# Designing a minibinder against a DUF1273 family protein

A tyrosine on a helix, in the company of methionine and leucine side chains, is the landmark of this site on a DUF1273 family protein from Bacteroidales. The binder is a 93-residue minibinder. Every structure and binding effect described here is a computed prediction, with no measurement behind it.

Target sequence (possibly one domain of the protein): MYNKNVAITGSTIEKTTKYDQFREDKIRMELYRIILPLYNEGYRTFTCNPHSYIGLLGADTIVMLREAGKCPEIILSVAIPETAFPADTDKVYCALYDDLIKQADNKKILPEKEFFGNALVGGHIICYYDDFSTEMQQICASGTPYTNIRKMI

Starting binder: DKLEEVEKKLEEFKKLFEEIEENEDKFDMDELERIIEELYDLQEMLKDYEEEFEEDDDDGDGDGDYDDFFDELKIDLYKLFKEIFKFKFIRLD

Predicted structure:
Amino acid sequence: MYNKNVAITGSTIEKTTKYDQFREDKIRMELYRIILPLYNEGYRTFTCNPHSYIGLLGADTIVMLREAGKCPEIILSVAIPETAFPADTDKVYCALYDDLIKQADNKKILPEKEFFGNALVGGHIICYYDDFSTEMQQICASGTPYTNIRKMI
Amino acid sequence: DKLEEVEKKLEEFKKLFEEIEENEDKFDMDELERIIEELYDLQEMLKDYEEEFEEDDDDGDGDGDYDDFFDELKIDLYKLFKEIFKFKFIRLD
Repeated sequence: MYNKNVAITGSTIEKTTKYDQFREDKIRMELYRIILPLYNEGYRTFTCNPHSYIGLLGADTIVMLREAGKCPEIILSVAIPETAFPADTDKVYCALYDDLIKQADNKKILPEKEFFGNALVGGHIICYYDDFSTEMQQICASGTPYTNIRKMI
Repeated sequence: DKLEEVEKKLEEFKKLFEEIEENEDKFDMDELERIIEELYDLQEMLKDYEEEFEEDDDDGDGDGDYDDFFDELKIDLYKLFKEIFKFKFIRLD
């Protein structure tokens, strides 16, 4: 069965990262500009790794889009790594994370090696990785269409 | 007290947001962007005050009272940003 699933993932949030609304609103706008066209092409399920910086902000952007009425059929799925949430000392990131987990339509615990399998069958990958990272090499080898935001921000 | 100033500004913005919710047609994108810029300034004020507090607090053990207070203000500000930014999404092309 063809599945129009989008994966949103990237480098893990650094433990020392502090929440900054100005920087993150810029990233939310870039994610909006990628997510909305994909939704209009028929993609409905967006699976986010909320321990990644881009996955967390991507999930937040999806919630906002749904609440604004722009993507009424959008489905937020969170694929949670087995590790602890990396930004666990920043109370704003913790509040954001908790809110997204409560609002997700689907959630599941996944080992990191299984995350890309959810997106590779007829999917698209929105990612934030160094071009030469192991993760980017795996994505390129998969043949799955992708957008690496690292070059855009 | 500088914290009282931040609290007063935050309460003013909460009241302004209630007005925005009640009178959506009255507030266009330019006004929303202006409000957002003022909230960014408030975020920077809060960060600056928190840094001053941390520099003065060198007793080495986390005093939970003031740290909790800063955290509450940050979360309140984040929630207000989220609500206002949602209206921005409604108006985007």

The target's tyrosine is Y32. It forms a largely nonpolar patch with M29, M64 and L65, met by F85 and F89 on the binder's third helix. The binder's second helix faces a more polar stretch of the target, from D20 to D25. Edits always refer to the binder, and each candidate is compared with the incumbent, the best design so far.

## 1. Y40L and K74W

Binder Y40, on helix 2, rests against target Q21, F22 and D25 and hydrogen bonds to D25. K74, on helix 3, only grazes target V92. Changing them to leucine and tryptophan is expected to hurt binding.

W74 reaches target Y19 and V92, while L40 keeps Q21 and F22 but loses D25. The smaller side chain at 40 may cost more than the tryptophan adds, though the effects cannot be separated.

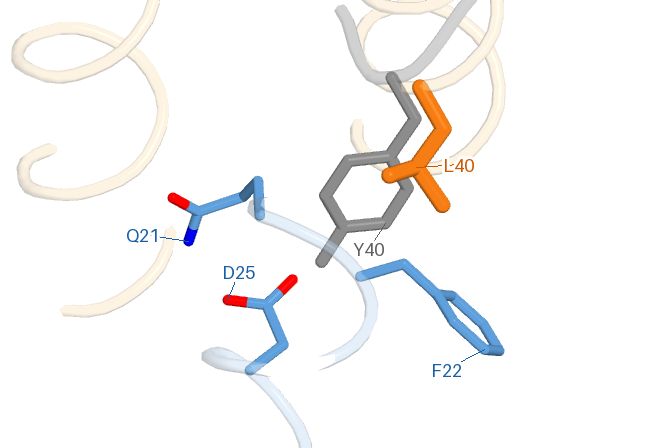
Y40L beside target Q21, F22 and D25, with the old side chain in gray, the new one in orange and target residues in blue. Here and below, any dashes link polar atoms that lie close in one sampled model; the text goes by what most predictions agree on, which may be fewer bonds.

## 2. Y40M and Q43L

Y40 becomes methionine, and Q43, which hydrogen bonds to target D20 and the backbone of Q21, becomes leucine. By the model, this candidate is far less likely to bind.

No reliable placement on the target emerges. Neither new side chain can reproduce the old hydrogen bonds, which may leave helix 2 poorly matched to its polar surroundings.

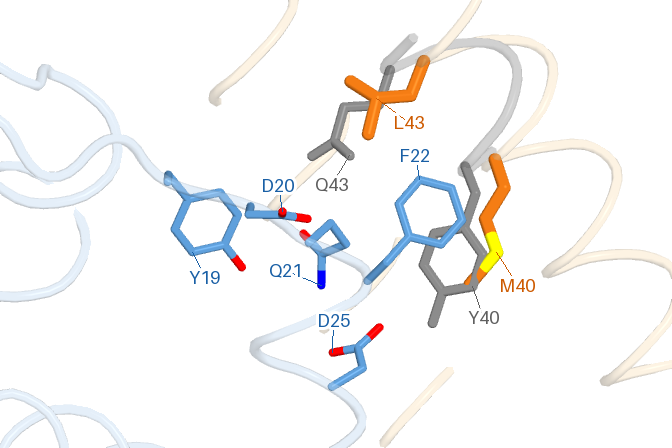
Y40M and Q43L, with target Y19, D20, Q21, F22 and D25.

## 3. F81Y and I90R

On helix 3, F81 touches target Q21 and I90 touches target A68. Tyrosine and arginine in their places are expected to make little difference, so the incumbent stays.

Each keeps its predecessor's partner and adds no polar bond. These positions seem to need only some bulk to make their contacts.

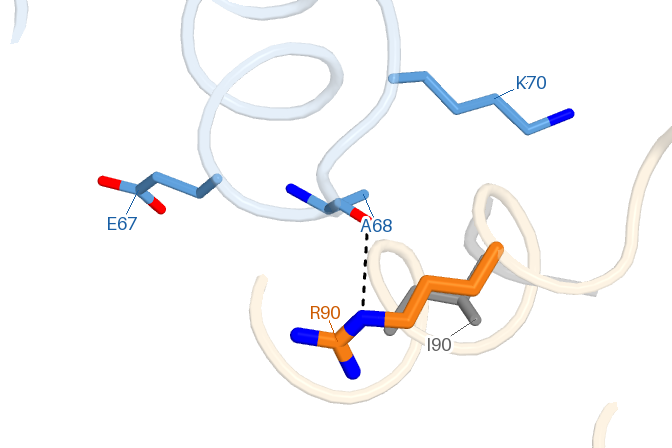
I90R, with target E67, A68 and K70.

## 4. Y40M and D71L

Methionine again replaces Y40, the partner of target Q21, F22 and D25, while leucine replaces D71, which lies against target K91. The pair is expected to hurt binding badly.

The model cannot settle on a bound arrangement. Losing a ring on one helix and a negative charge near lysine on the other may weaken two footholds at once.

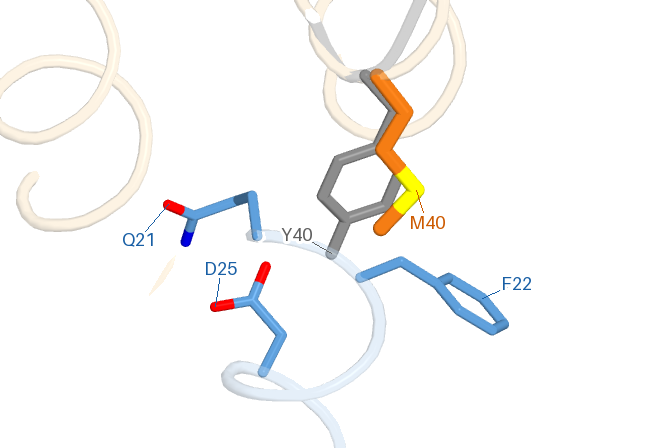
Y40M, with target Q21, F22 and D25.

## 5. Y40P and F89M

Here proline takes the place of Y40 beside target Q21, F22 and D25. Methionine replaces F89, which sits among target Y32, T61, M64 and L65. The result is less likely to bind, by the model.

P40 touches only F22, whereas M89 keeps all its partners except T61. Proline is the likelier culprit, since it offers little surface and interrupts a helix's backbone hydrogen bonding.

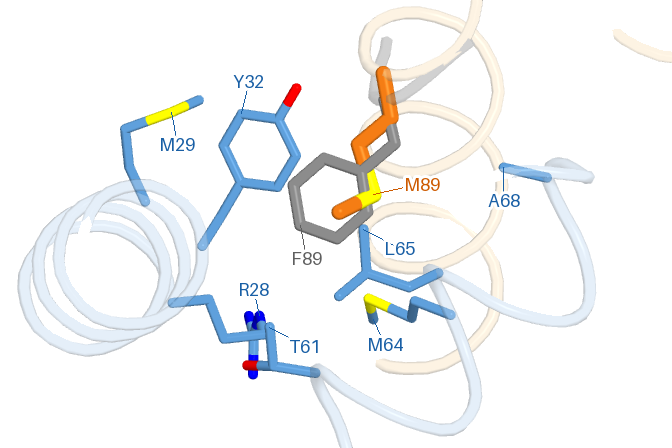
F89M, with target residues including Y32, T61, M64 and L65.

## 6. K86R and L92T

Binder K86 forms a salt bridge with target E67. L92, in the binder's terminal loop, leans on target M29 and Y32 and makes a backbone hydrogen bond to K70. Swapping in arginine and threonine leaves predicted binding about where it was.

R86 preserves the salt bridge and touches M64, but T92 has no lasting contact. The loop contact may be dispensable, or a new salt bridge from binder K74 to target D90 may help offset its loss.

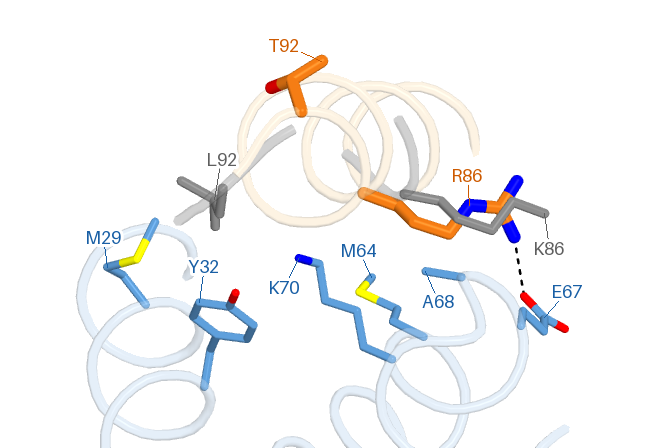
K86R and L92T, with target M29, Y32, M64, E67, A68 and K70.

## 7. Y40L and Y78I

Both edits exchange a tyrosine for an aliphatic residue: Y40 lies on target Q21, F22 and D25, and Y78 on target Y19, V92 and L96. The model makes binding much less likely.

The complex has no dependable predicted geometry. Y40L did less harm alongside K74W, which hints that short, branched isoleucine is a poor substitute for the ring at 78.

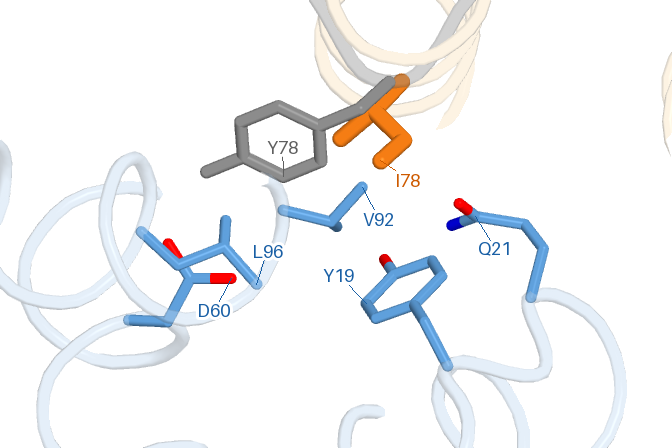
Y78I, with target Y19, Q21, D60, V92 and L96.

## 8. D71M and I75K

D71 and I75, a turn apart on helix 3, both touch target K91. Making them methionine and lysine is expected to hurt.

M71 still meets K91, but K75 finds no stable partner. Removing an acid and adding a base probably makes this end of the helix less welcoming to the target's lysine.

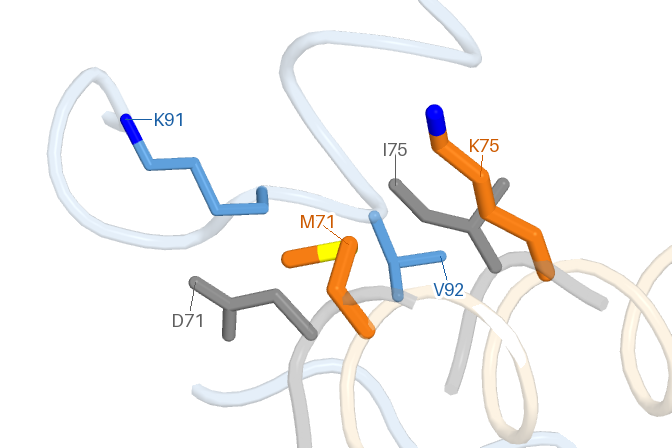
D71M and I75K, with target K91 and V92.

## 9. K47V and F89M

Valine replaces K47, the salt bridge partner of target D20, and methionine replaces F89 among target Y32, T61, M64 and L65. This candidate is about as likely to bind as the incumbent, by the model, and is not kept.

V47 falls out of contact. M89 covers Y32, M64, L65 and A68, and its backbone hydrogen bonds to target K70. A long nonpolar side chain apparently can stand in for the ring, and the D20 salt bridge seems expendable.

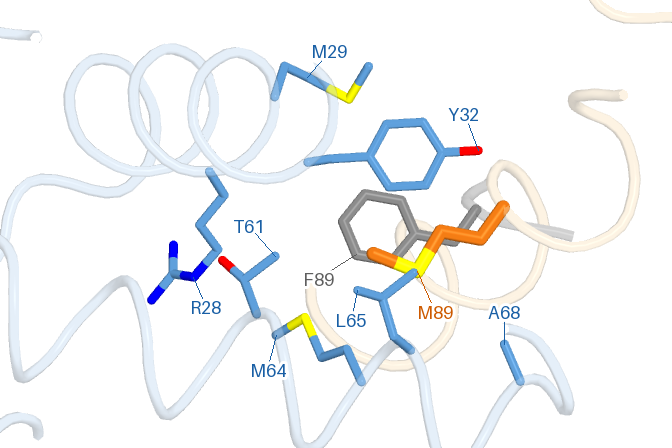
F89M, with target residues including Y32, M64, L65 and A68.

## 10. D71I and F89A

D71, next to target K91, becomes isoleucine. F89, in the patch around target Y32, becomes alanine. Together they are expected to hurt binding.

I71 stays against K91, but A89 merely brushes target K70, leaving the nonpolar patch behind. Lost bulk is a plausible cause, though the missing charge at 71 could contribute.

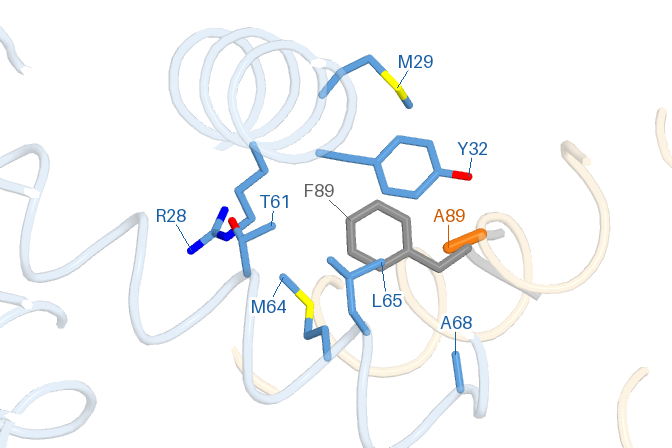
F89A, with target residues including Y32, T61, M64 and L65.

## 11. Y40M and K82H

Y40, on target Q21, F22 and D25, changes to methionine. K82, which forms salt bridges to target D60 and D99 and touches M64, changes to histidine. The expected effect is roughly neutral, and the incumbent remains.

M40 holds only F22, while H82 hydrogen bonds to D60 and stays against M64. New salt bridges, from binder E50 to target K18 and binder K74 to target D90, may compensate. The contacts do not fully explain why Y40M is tolerated here after its earlier pairings fared so poorly.

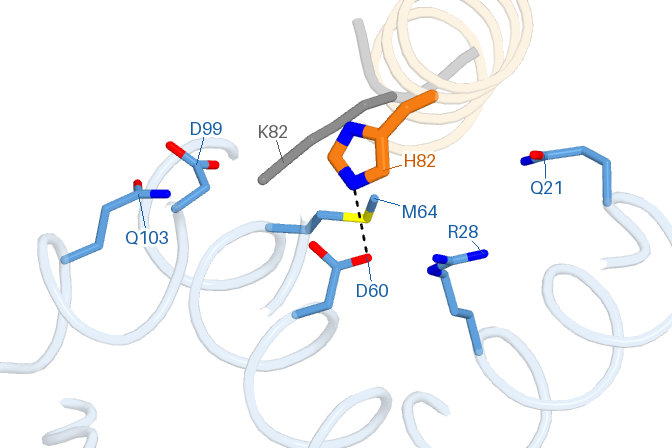
K82H, with target residues including D60, M64 and D99.

## 12. I36R and E44D

On helix 2, I36 has no regular contact with the target, and E44 sits near the like charge of target D20. Arginine at 36 and aspartate at 44 are expected to help, and this candidate becomes the incumbent.

R36 forms a salt bridge with target D25, and the shorter D44 no longer crowds D20. Better charge matching is the likely reason, though neither edit is tested alone. Binder Q43 also shifts its hydrogen bonding to target Y19, and Y78 gains a hydrogen bond to target E24.

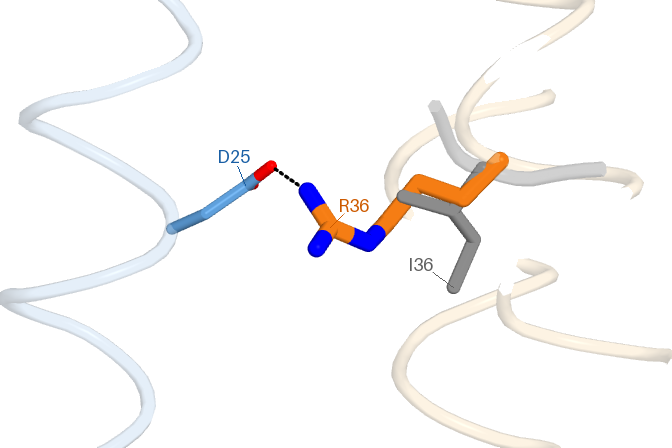
I36R, with target D25.

## 13. K82M and K86I

In the new incumbent, K82 pairs with target D60 and touches M64 and L96, while K86 pairs with target E67. With methionine and isoleucine there, the binder is far less likely to bind, by the model.

M82 lies against target R28 and M64, and I86 against A68. Both salt bridges disappear, and nonpolar contact seems a poor exchange beside these acids.

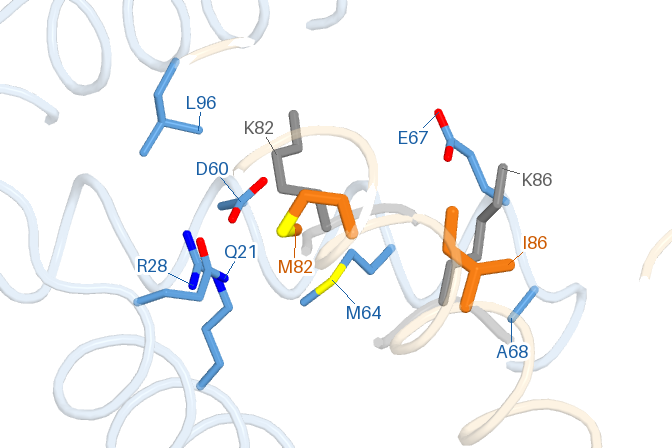
K82M and K86I, with target residues including R28, D60, M64, E67 and A68.

## 14. F81D and F89A

Two phenylalanines change: F81, on target Q21, to aspartate, and F89, on target Y32, T61, M64 and L65, to alanine. This is expected to hurt a great deal.

D81 gains a hydrogen bond to target Y19 and a salt bridge with R28, but comes close to the negative D25. A89 makes only a backbone hydrogen bond to K70. The new polar bonds probably cannot repay the repulsion and the lost packing.

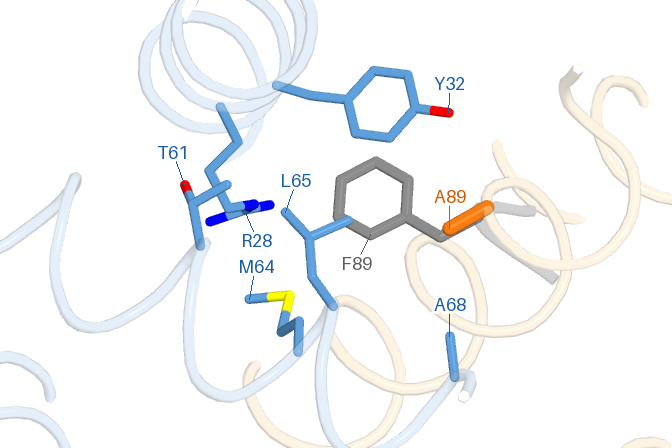
F89A, with target residues including Y32, T61, M64 and L65.

## 15. Y40F and Y78H

Y40 now touches target Q21 and F22 and hydrogen bonds to D25. Y78 spans target Y19, Q21, E24, V92 and L96, with hydrogen bonds to E24 and R28. Phenylalanine at 40 and histidine at 78 make binding more likely, by the model, and both are carried forward.

F40 keeps Q21 and F22; its missing hydroxyl may matter little with binder R36 engaging D25. H78 keeps Y19, V92, L96 and the hydrogen bond to E24. A smaller polar ring may fit better, but no added contact explains the gain, and neither edit can take sole credit.

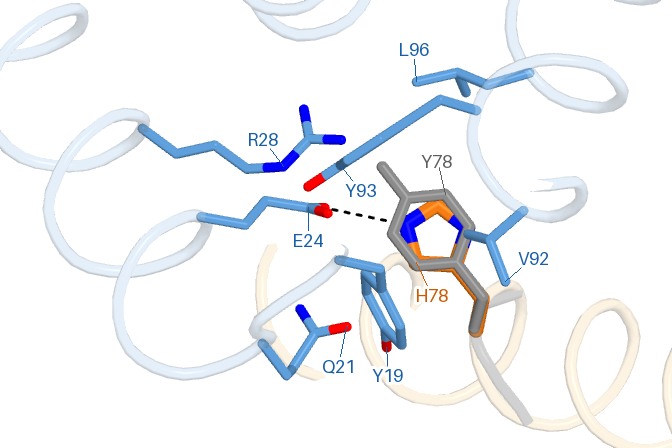
Y78H, with target residues including Y19, E24, V92 and L96.

## 16. Q43H and K82Q

Histidine replaces Q43, which hydrogen bonds to target Y19. Glutamine replaces K82, which pairs with target D60 and touches M64 and L96. The combination is expected to hurt.

H43 meets target Y19, Q21 and F22 and hydrogen bonds to the Q21 backbone. Q82 keeps M64 but has only a neutral hydrogen bond to D60. The lost salt bridge may be the cost, although histidine at 82 managed without one on the starting design.

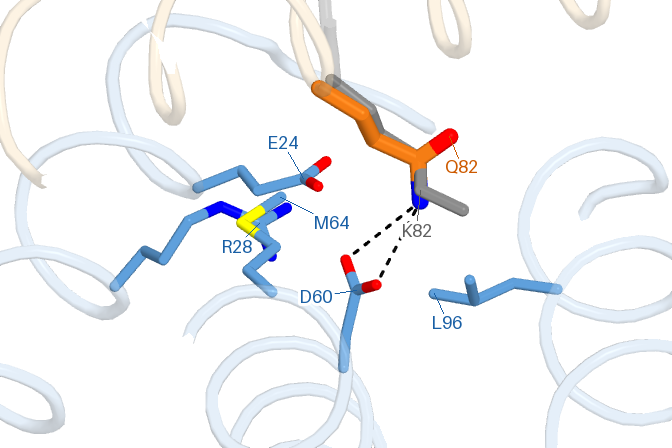
K82Q, with target E24, R28, D60, M64 and L96.

## 17. H78F and K82Q

H78, which lies on target Y19, V92 and L96 and hydrogen bonds to E24, becomes phenylalanine. K82, the partner of target D60, again becomes glutamine. By the model, binding is much less likely.

F78 retains Y19, V92 and L96 but loses E24, and Q82 again hydrogen bonds to D60. The drop is larger than with Q43H and K82Q, which suggests that the ring's polar bond matters here.

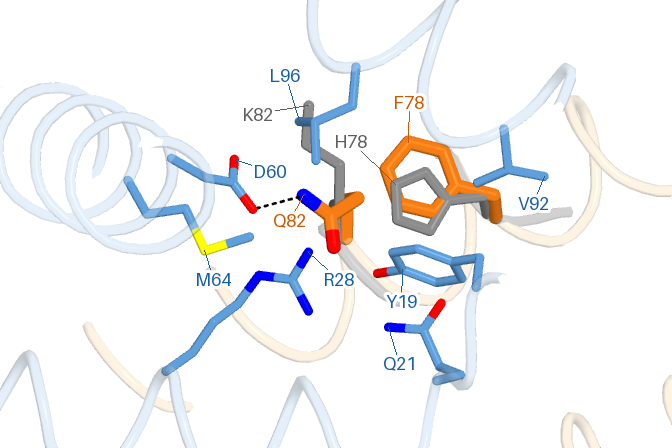
H78F and K82Q, with target residues including Y19, D60, M64, V92 and L96.

## The final design

The best design is candidate 15, carrying I36R, Y40F, E44D and Y78H. By the model, it is far more likely to bind than the starting design, and its interface is predicted with confidence.

Final binder: DKLEEVEKKLEEFKKLFEEIEENEDKFDMDELERIREELFDLQDMLKDYEEEFEEDDDDGDGDGDYDDFFDELKIDLHKLFKEIFKFKFIRLD

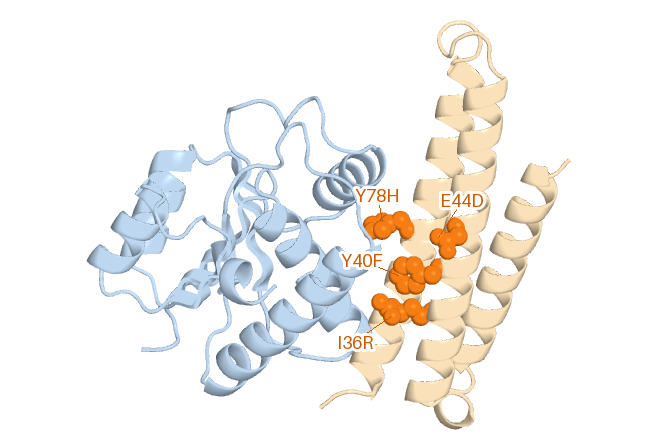
The whole final complex, with the target in pale blue, the binder in pale orange and side chains that differ from the start as orange spheres.

## What this target wants

Binder helix 3 carries most of the modelled interface. The predictions favor a large nonpolar residue at 89, phenylalanine or methionine, against target Y32, M64 and L65, with the unedited F85 alongside. They favor a ring that can hydrogen bond at 78, with histidine reaching target E24, and bases facing the target's acids: lysine at 82 for D60, and lysine or arginine at 86 for E67.

On helix 2, they favor arginine at 36 for target D25, an aromatic ring at 40 against Q21 and F22, glutamine at 43, and the shorter acid at 44. Binder positions 47, 90 and 92 appear more forgiving.

The predictions argue against alanine at 89, proline or leucine at 40, an acid at 81, and nonpolar replacements for the lysines at 82 and 86. Near target K91, they disfavor replacing binder D71 with a nonpolar residue or putting lysine at 75. Because every edit comes paired with another, these preferences are inferences from combinations.